# Designing a two-helix minibinder against an ADF-H domain

The target is an ADF-H domain-containing protein from Chlorarachniophyceae; the ADF-H fold is best known from actin-binding proteins. The binder is a 68-residue minibinder. Everything said here about structure or binding comes from computed predictions, not measurements, and whether any of these designs really binds is unknown.

Target sequence: MSVAATANQDTKKLFKRVKLRGKKKLDWAIFKIDKKTKEIVPDLTSEDEKEKKGIDGLVKNLNDLQPRYAVFDYEFKTKDGRLTSKLYFIGFTPENANQVDRVVYAQALKPFRDSLHGIFPASFSEKNEILKQFGGTPEPEDDEDEDEDFD

Starting design: SLEEMEKIVEVLSVIVWILLDRMDEMDEEDKKIANKLFDIMLKIFEAYNRIADEEEEEEEEEEEEEEQ

The two are predicted to dock like this:
Amino acid sequence: MSVAATANQDTKKLFKRVKLRGKKKLDWAIFKIDKKTKEIVPDLTSEDEKEKKGIDGLVKNLNDLQPRYAVFDYEFKTKDGRLTSKLYFIGFTPENANQVDRVVYAQALKPFRDSLHGIFPASFSEKNEILKQFGGTPEPEDDEDEDEDFD
Amino acid sequence: SLEEMEKIVEVLSVIVWILLDRMDEMDEEDKKIANKLFDIMLKIFEAYNRIADEEEEEEEEEEEEEEQ
């Protein structure tokens, strides 16, 4: 009864690098499913030399034709000004991805997230939803003079 | 219940891989049936994931960090 794609060792190591503090800490990591091996494997991390920043860097590396998983350490300030963070599991399942990929990623989502301790769920079908949730900068324009100030 | 849905999802997950392995050998009528099953399974997986995320987010935030 082995059912869903499972994380390989490299994926588990990258998760720890996002979760734990230390010299090798990552802001985020993106993972994909290898359908031939039935494994969840690394895709990209925030160590990309030019785009390490927060949620904007993560979203720039997502493709609207491909589902992906990601782990993101969301840093924010509490009401009293202290810096803190929450670790989020991001399931990105764009509607324009092919049917098989959508099924394969939907099936593995919960088992994969459950294998990662101390993480909050977040699921999205559009990049702008991710940016809104985590305070990123939307691109492109559907709002420079959107419904607020069109005159 | 969530537990009953989980058992269903486990069975469907096995079926997903069986169908994927056999797609190239199917005739057109069998492929049409398989595509309908994929559509149905996708909806079931998405519903299960949404419900489980809502419940687990509340419970796991309160307990998991300290009790494991």

The starting design lays two helices against one long target helix, roughly Gln99 to Asp114. From binder helix 1, Val14 and Trp17 meet target Val3, Val16 touches target Val103, and Leu20 touches target Val100. Trp17 also hydrogen-bonds to target Gln107 and to the backbone of Val3. From binder helix 2, Phe38, Leu42 and Phe45 cover the nonpolar middle around target Val103 and Ala106. Polar contacts surround them: binder Asp39 with target Gln99, binder Asn49 with the backbone of target Ala106, and binder Asp53 and Glu56 with target Arg113. The binder's C-terminal end is a long run of glutamates.

Each step below makes its edits on the parent sequence, meaning the best design so far.

## 1. Asp39Glu + Glu60Asp

This pair is predicted to be harmless, with no real gain or loss, so the parent sequence stays. Both edits keep the negative charge and change only the length of the side chain. Asp39, on helix 2, hydrogen-bonds to target Gln99, while Glu39 only grazes it. Position 60, further down the same helix, has no steady target contact before or after. The weakened Gln99 contact seems to matter little here.

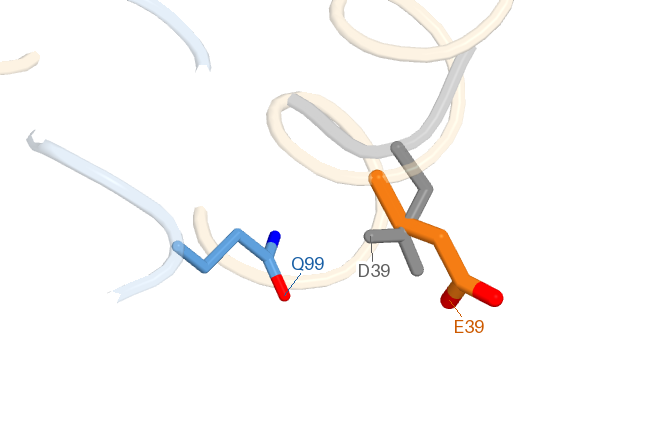
Close-up of Asp39Glu near target Gln99, with the old side chain in gray, the new one in orange and the target in blue. The close-ups each come from a single predicted structure, whose polar contacts are dashed; only those that persist from model to model count as bonds in the text.

## 2. Glu65Arg

The calculation neither favors nor disfavors this edit, and the parent sequence is kept. Position 65 lies in the glutamate-rich end of helix 2. Although the edit reverses the charge, neither Glu65 nor Arg65 makes a steady contact with the target, which probably explains the flat result.

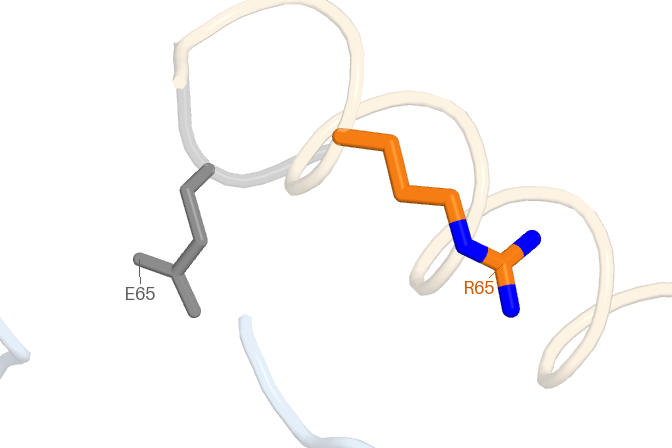
Close-up of Glu65Arg, with the old binder laid onto the new pose; no target residue is close enough to be drawn.

## 3. Asp39Ser + Asp53Glu

Together these edits give a better predicted binder, which becomes the parent sequence. Ser39 loses the hydrogen bond to target Gln99 and keeps only a marginal contact. At position 53, Asp gives up its salt bridge with target Arg113. The longer Glu53 instead lies against target Pro121 and hydrogen-bonds to Ser123 and to the backbone of Ala122 and Ser123. Binder Glu56 also gains contact with Pro121. The extra reach of Glu53 is a plausible reason for the gain, but the two edits are not separated.

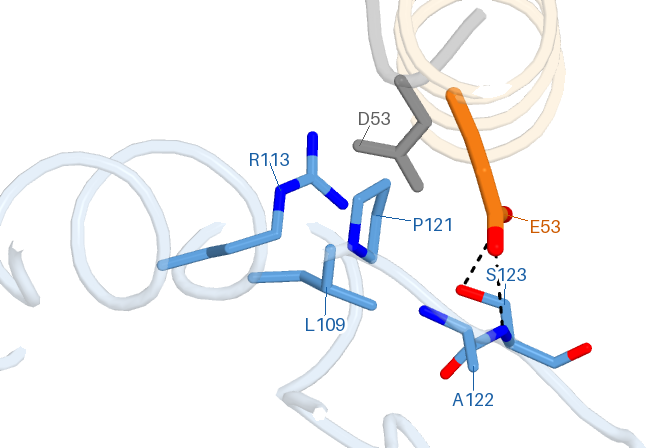
Close-up of Asp53Glu, with target Leu109, Arg113, Pro121, Ala122 and Ser123 drawn.

## 4. Leu37Ala + Glu60Leu

The pair comes out level with the parent sequence, which is retained. Leu37, on helix 2, has no steady target contact, and neither does Ala37. In the current parent pose, Glu60 forms a salt bridge with target Lys86 and rests against target Phe120. Leu60 keeps the Phe120 contact but cannot pair with the lysine, and binder Glu53 loses its hydrogen bond to the backbone of Ala122. Better nonpolar matching at Phe120 may roughly offset these polar losses.

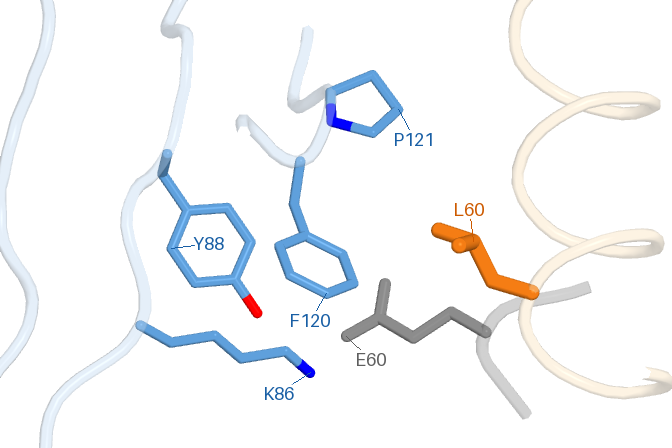
Close-up of Glu60Leu, with target Lys86, Tyr88, Phe120 and Pro121 drawn.

## 5. Glu60Met

This edit is favored by the calculation and joins the parent sequence. Like Leu60, Met60 gives up the salt bridge with target Lys86, and Glu53 again loses its hydrogen bond to the backbone of Ala122. Unlike Leu60, it touches target Gly118 and Ile119 as well as Phe120. A long, uncharged side chain that covers more of this nonpolar patch may more than repay the lost charge pair.

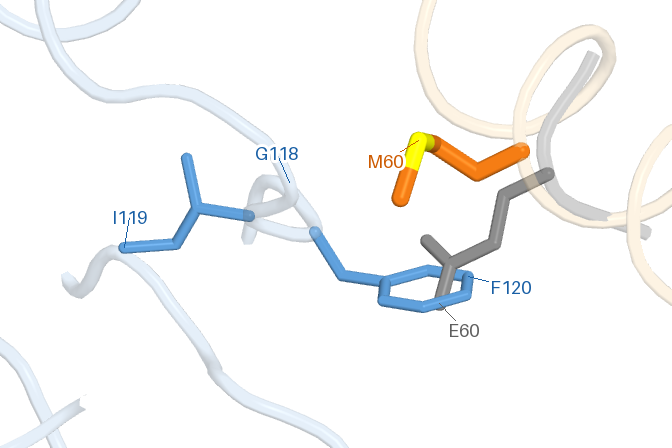
Close-up of Glu60Met, with the old binder laid onto the new pose and target Gly118, Ile119 and Phe120 drawn.

## 6. Phe38Leu

Swapping this aromatic residue for a smaller nonpolar one is predicted to be neutral, and the parent sequence does not change. Phe38, on helix 2, touches target Gln99, Val100 and Val103. Leu38 keeps Gln99 and Val103 but loses Val100. Since leucine is also nonpolar, it likely preserves enough of the contact.

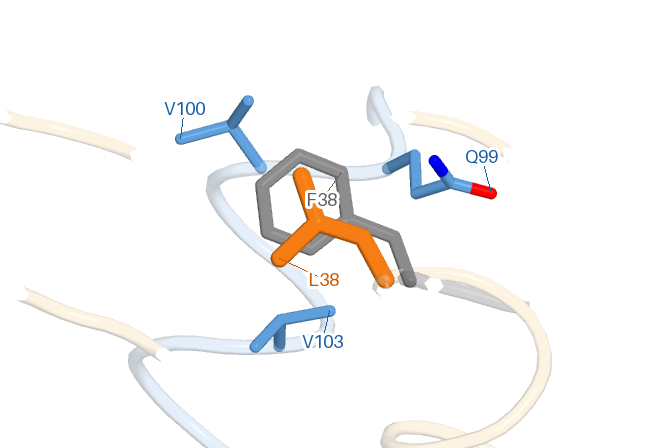
Close-up of Phe38Leu, with target Gln99, Val100 and Val103 drawn.

## 7. Glu46Ala

Here too the edit is predicted to be harmless but brings no gain, so the parent sequence stands. Glu46, on helix 2, forms a salt bridge with target Arg102, and Ala46 has no steady target contact. The prediction therefore seems to place little weight on this charge pair.

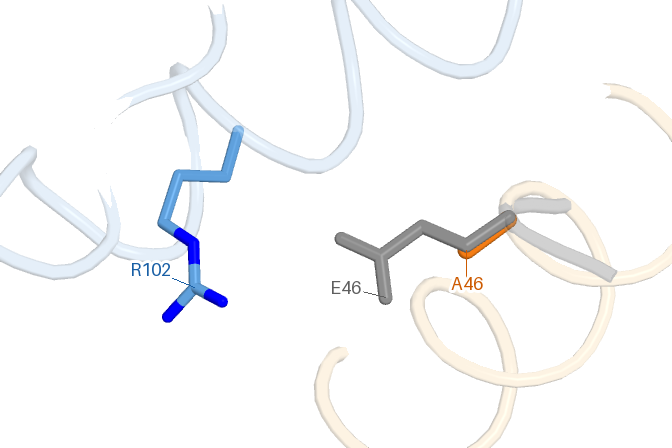
Close-up of Glu46Ala, with target Arg102 drawn.

## 8. Glu46Arg

Reversing the charge at the same position yields an equal predicted binder, and Glu46 remains in the parent sequence. Arg46 loses the salt bridge with target Arg102 and now sits near that like charge, but it forms a new salt bridge with target Glu95. The new attraction may balance the repulsion.

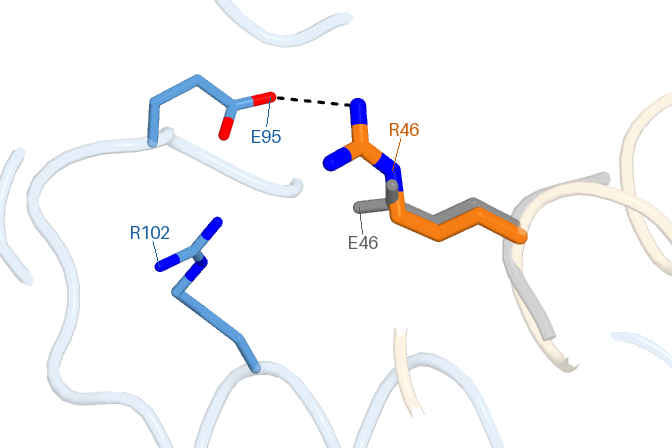
Close-up of Glu46Arg, with target Glu95 and Arg102 drawn.

## 9. Val14Ile + Phe45Arg

This combination is disfavored by the calculation and is not carried forward. On helix 1, Ile14 keeps Val14's contact with target Val3. On helix 2, Phe45 covers target Val103, Ala106 and Gln107, whereas Arg45 loses Val103. Nearby, Ser13 and Trp17 lose their hydrogen bonds to target Gln107. Putting a charge into a mostly nonpolar patch is a likely cost, though the edits are tested only together.

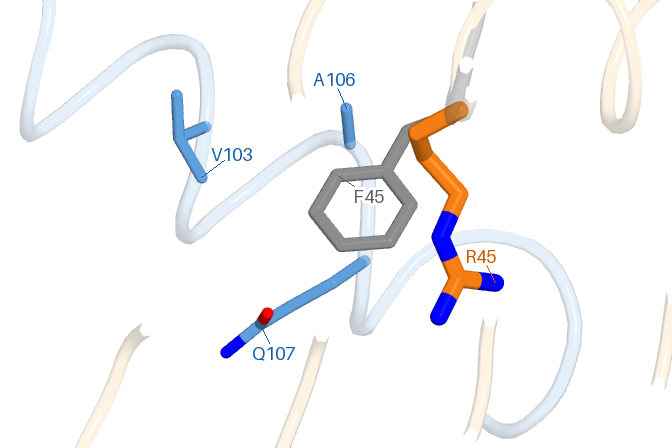
Close-up of Phe45Arg, with target Val103, Ala106 and Gln107 drawn.

## 10. Glu56Asp

The shorter acid is predicted to be neither helpful nor harmful, and the parent sequence keeps Glu56. In the parent, Glu56 on helix 2 rests against target Pro121. Asp56 leaves the proline and forms salt bridges with target Lys110 and Arg113, but it also sits close to the like charge of target Asp114. These gains and losses may cancel.

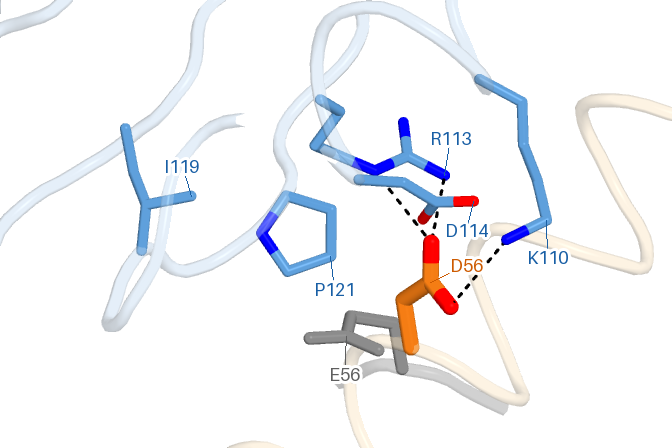
Close-up of Glu56Asp, with target Lys110, Arg113, Asp114, Ile119 and Pro121 drawn.

## 11. Phe38Leu + Glu56Tyr

The calculation rates this pair on a par with the parent sequence, which again stays. Leu38 repeats its earlier loss of target Val100. Tyr56 keeps the contact with target Pro121 and adds a hydrogen bond to the backbone of Ile119, while binder Glu53 gains a salt bridge with Arg113. The contacts alone do not show why these additions bring no predicted gain.

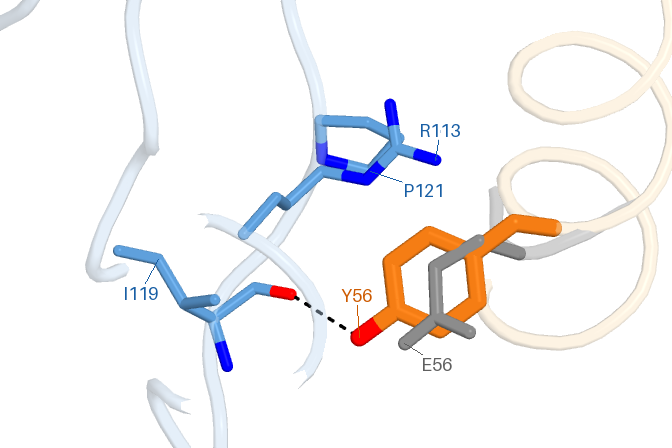
Close-up of Glu56Tyr, with target Arg113, Ile119 and Pro121 drawn.

## 12. Trp17Thr

Even this large cut in size is predicted to be harmless, though not helpful, so Trp17 stays in the parent sequence. On helix 1, Trp17 covers target Val3, Lys38 and Val104 and hydrogen-bonds to Gln107 and to the backbone of Val3. Thr17 has only slight contact with Val3, Lys38 and Gln107. So much lost contact would usually suggest a penalty, and the contacts do not explain its absence.

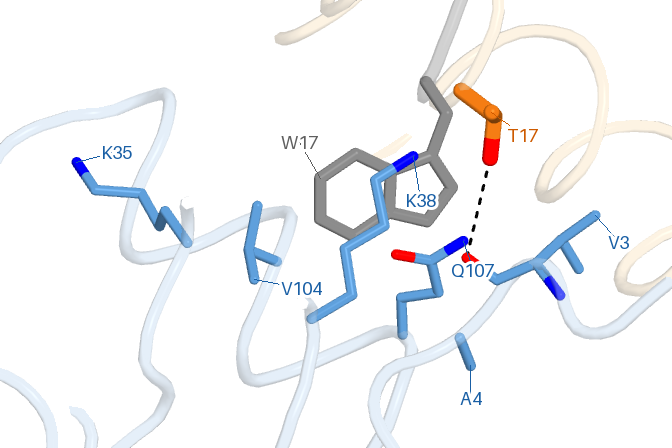
Close-up of Trp17Thr, with target Val3, Ala4, Lys35, Lys38, Val104 and Gln107 drawn.

## 13. Asn49Asp

This edit makes a poorer predicted binder, and the parent sequence holds on to Asn49. On helix 2, Asn49 hydrogen-bonds to the backbone of target Ala106 and touches target Leu109. Asp49 keeps only the Leu109 contact. The two side chains are almost the same size, so the lost hydrogen bond and the added negative charge are the likely causes.

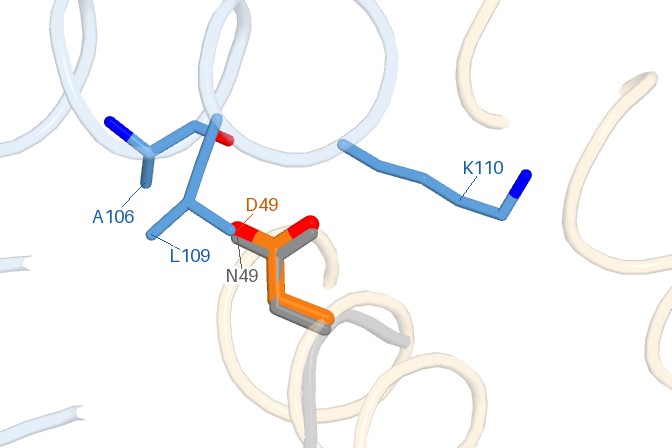
Close-up of Asn49Asp, with target Ala106, Leu109 and Lys110 drawn.

## 14. Val16Phe

The larger side chain is predicted to be helpful, and Phe16 enters the parent sequence. On helix 1, Val16 touches only target Val103, while Phe16 reaches both Val103 and Val104. There are losses nearby: Ser13's backbone hydrogen bond to Gln107, Trp17's hydrogen bond to the backbone of Val3, and Phe38's contact with Val103. The added nonpolar coverage probably outweighs them.

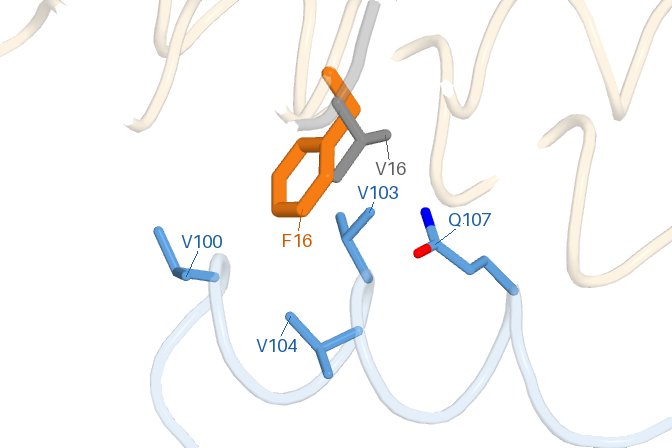
Close-up of Val16Phe, with target Val100, Val103, Val104 and Gln107 drawn.

## 15. Ile33Ala

Trimming this residue leaves the prediction about where it was, and the parent sequence is unchanged. Position 33, near the start of helix 2, has no steady target contact with either side chain, which fits the flat result.

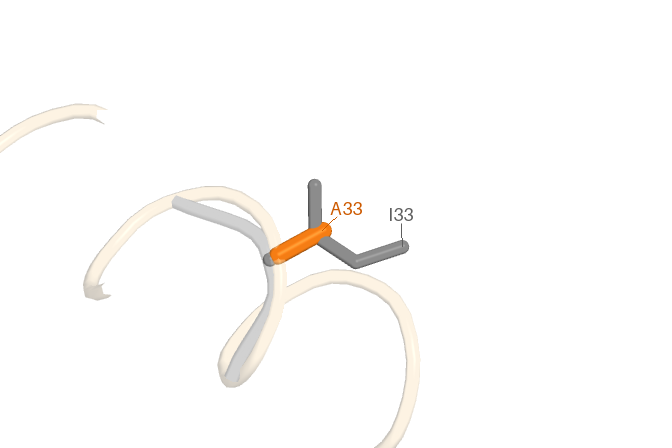
Close-up of Ile33Ala; no target residue is close enough to be drawn.

## 16. Asn35Lys

This edit is also predicted to be harmless without being an improvement, so Asn35 stays. The hydrogen bond from position 35 to target Gln99 comes from the binder's backbone, and it survives the change of side chain. Trp17 regains its hydrogen bond to the backbone of Val3, with no clear predicted benefit.

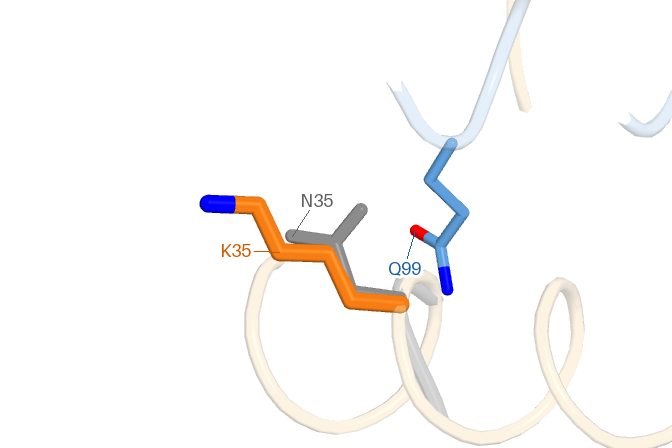
Close-up of Asn35Lys, with target Gln99 drawn.

## The final design

The overall best is the parent sequence from step 14, which carries Val16Phe, Asp39Ser, Asp53Glu and Glu60Met. It is a far better predicted binder than the starting design.

Final design: SLEEMEKIVEVLSVIFWILLDRMDEMDEEDKKIANKLFSIMLKIFEAYNRIAEEEEEEEMEEEEEEEQ

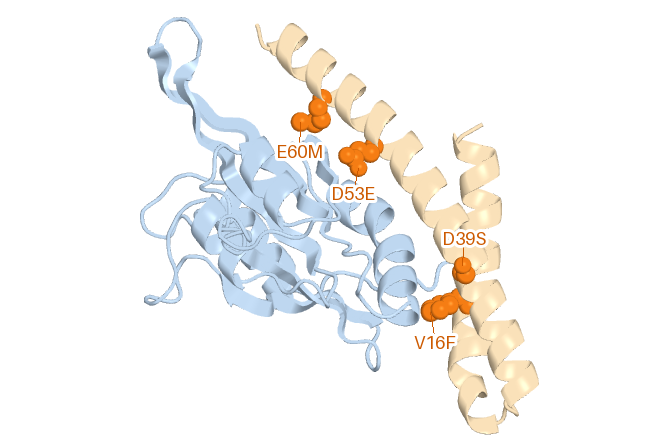
The whole final complex, with the target in pale blue, the binder in pale orange and the side chains that differ from the start as orange spheres.

## What this target wants from a binder

The predictions favor nonpolar side chains along the target helix. Position 16 does better with Phe than with Val, against target Val103 and Val104. Position 38 accepts Phe or Leu. Phe45 looks worth keeping, since the one design with Arg there is predicted to be worse, although Val14Ile came with it.

At the far end of the interface, position 60 favors Met, which spreads over target Gly118, Ile119 and Phe120. Leu, tested alongside Leu37Ala, gives no gain. Position 53 appears to suit Glu, which reaches target Pro121 and Ser123, but that edit arrived together with Asp39Ser.

Among the polar contacts, Asn49 stands out: its hydrogen bond to the backbone of target Ala106 is best kept, and Asp is best avoided there. Other polar contacts look less demanding. Position 46 tolerates the loss or reversal of its charge, and position 56 accepts Glu, Asp or, together with Phe38Leu, Tyr. Trp17 makes many contacts, yet the predictions do not show that it is needed. Edits at positions without steady target contact, such as 33 and 65, change little.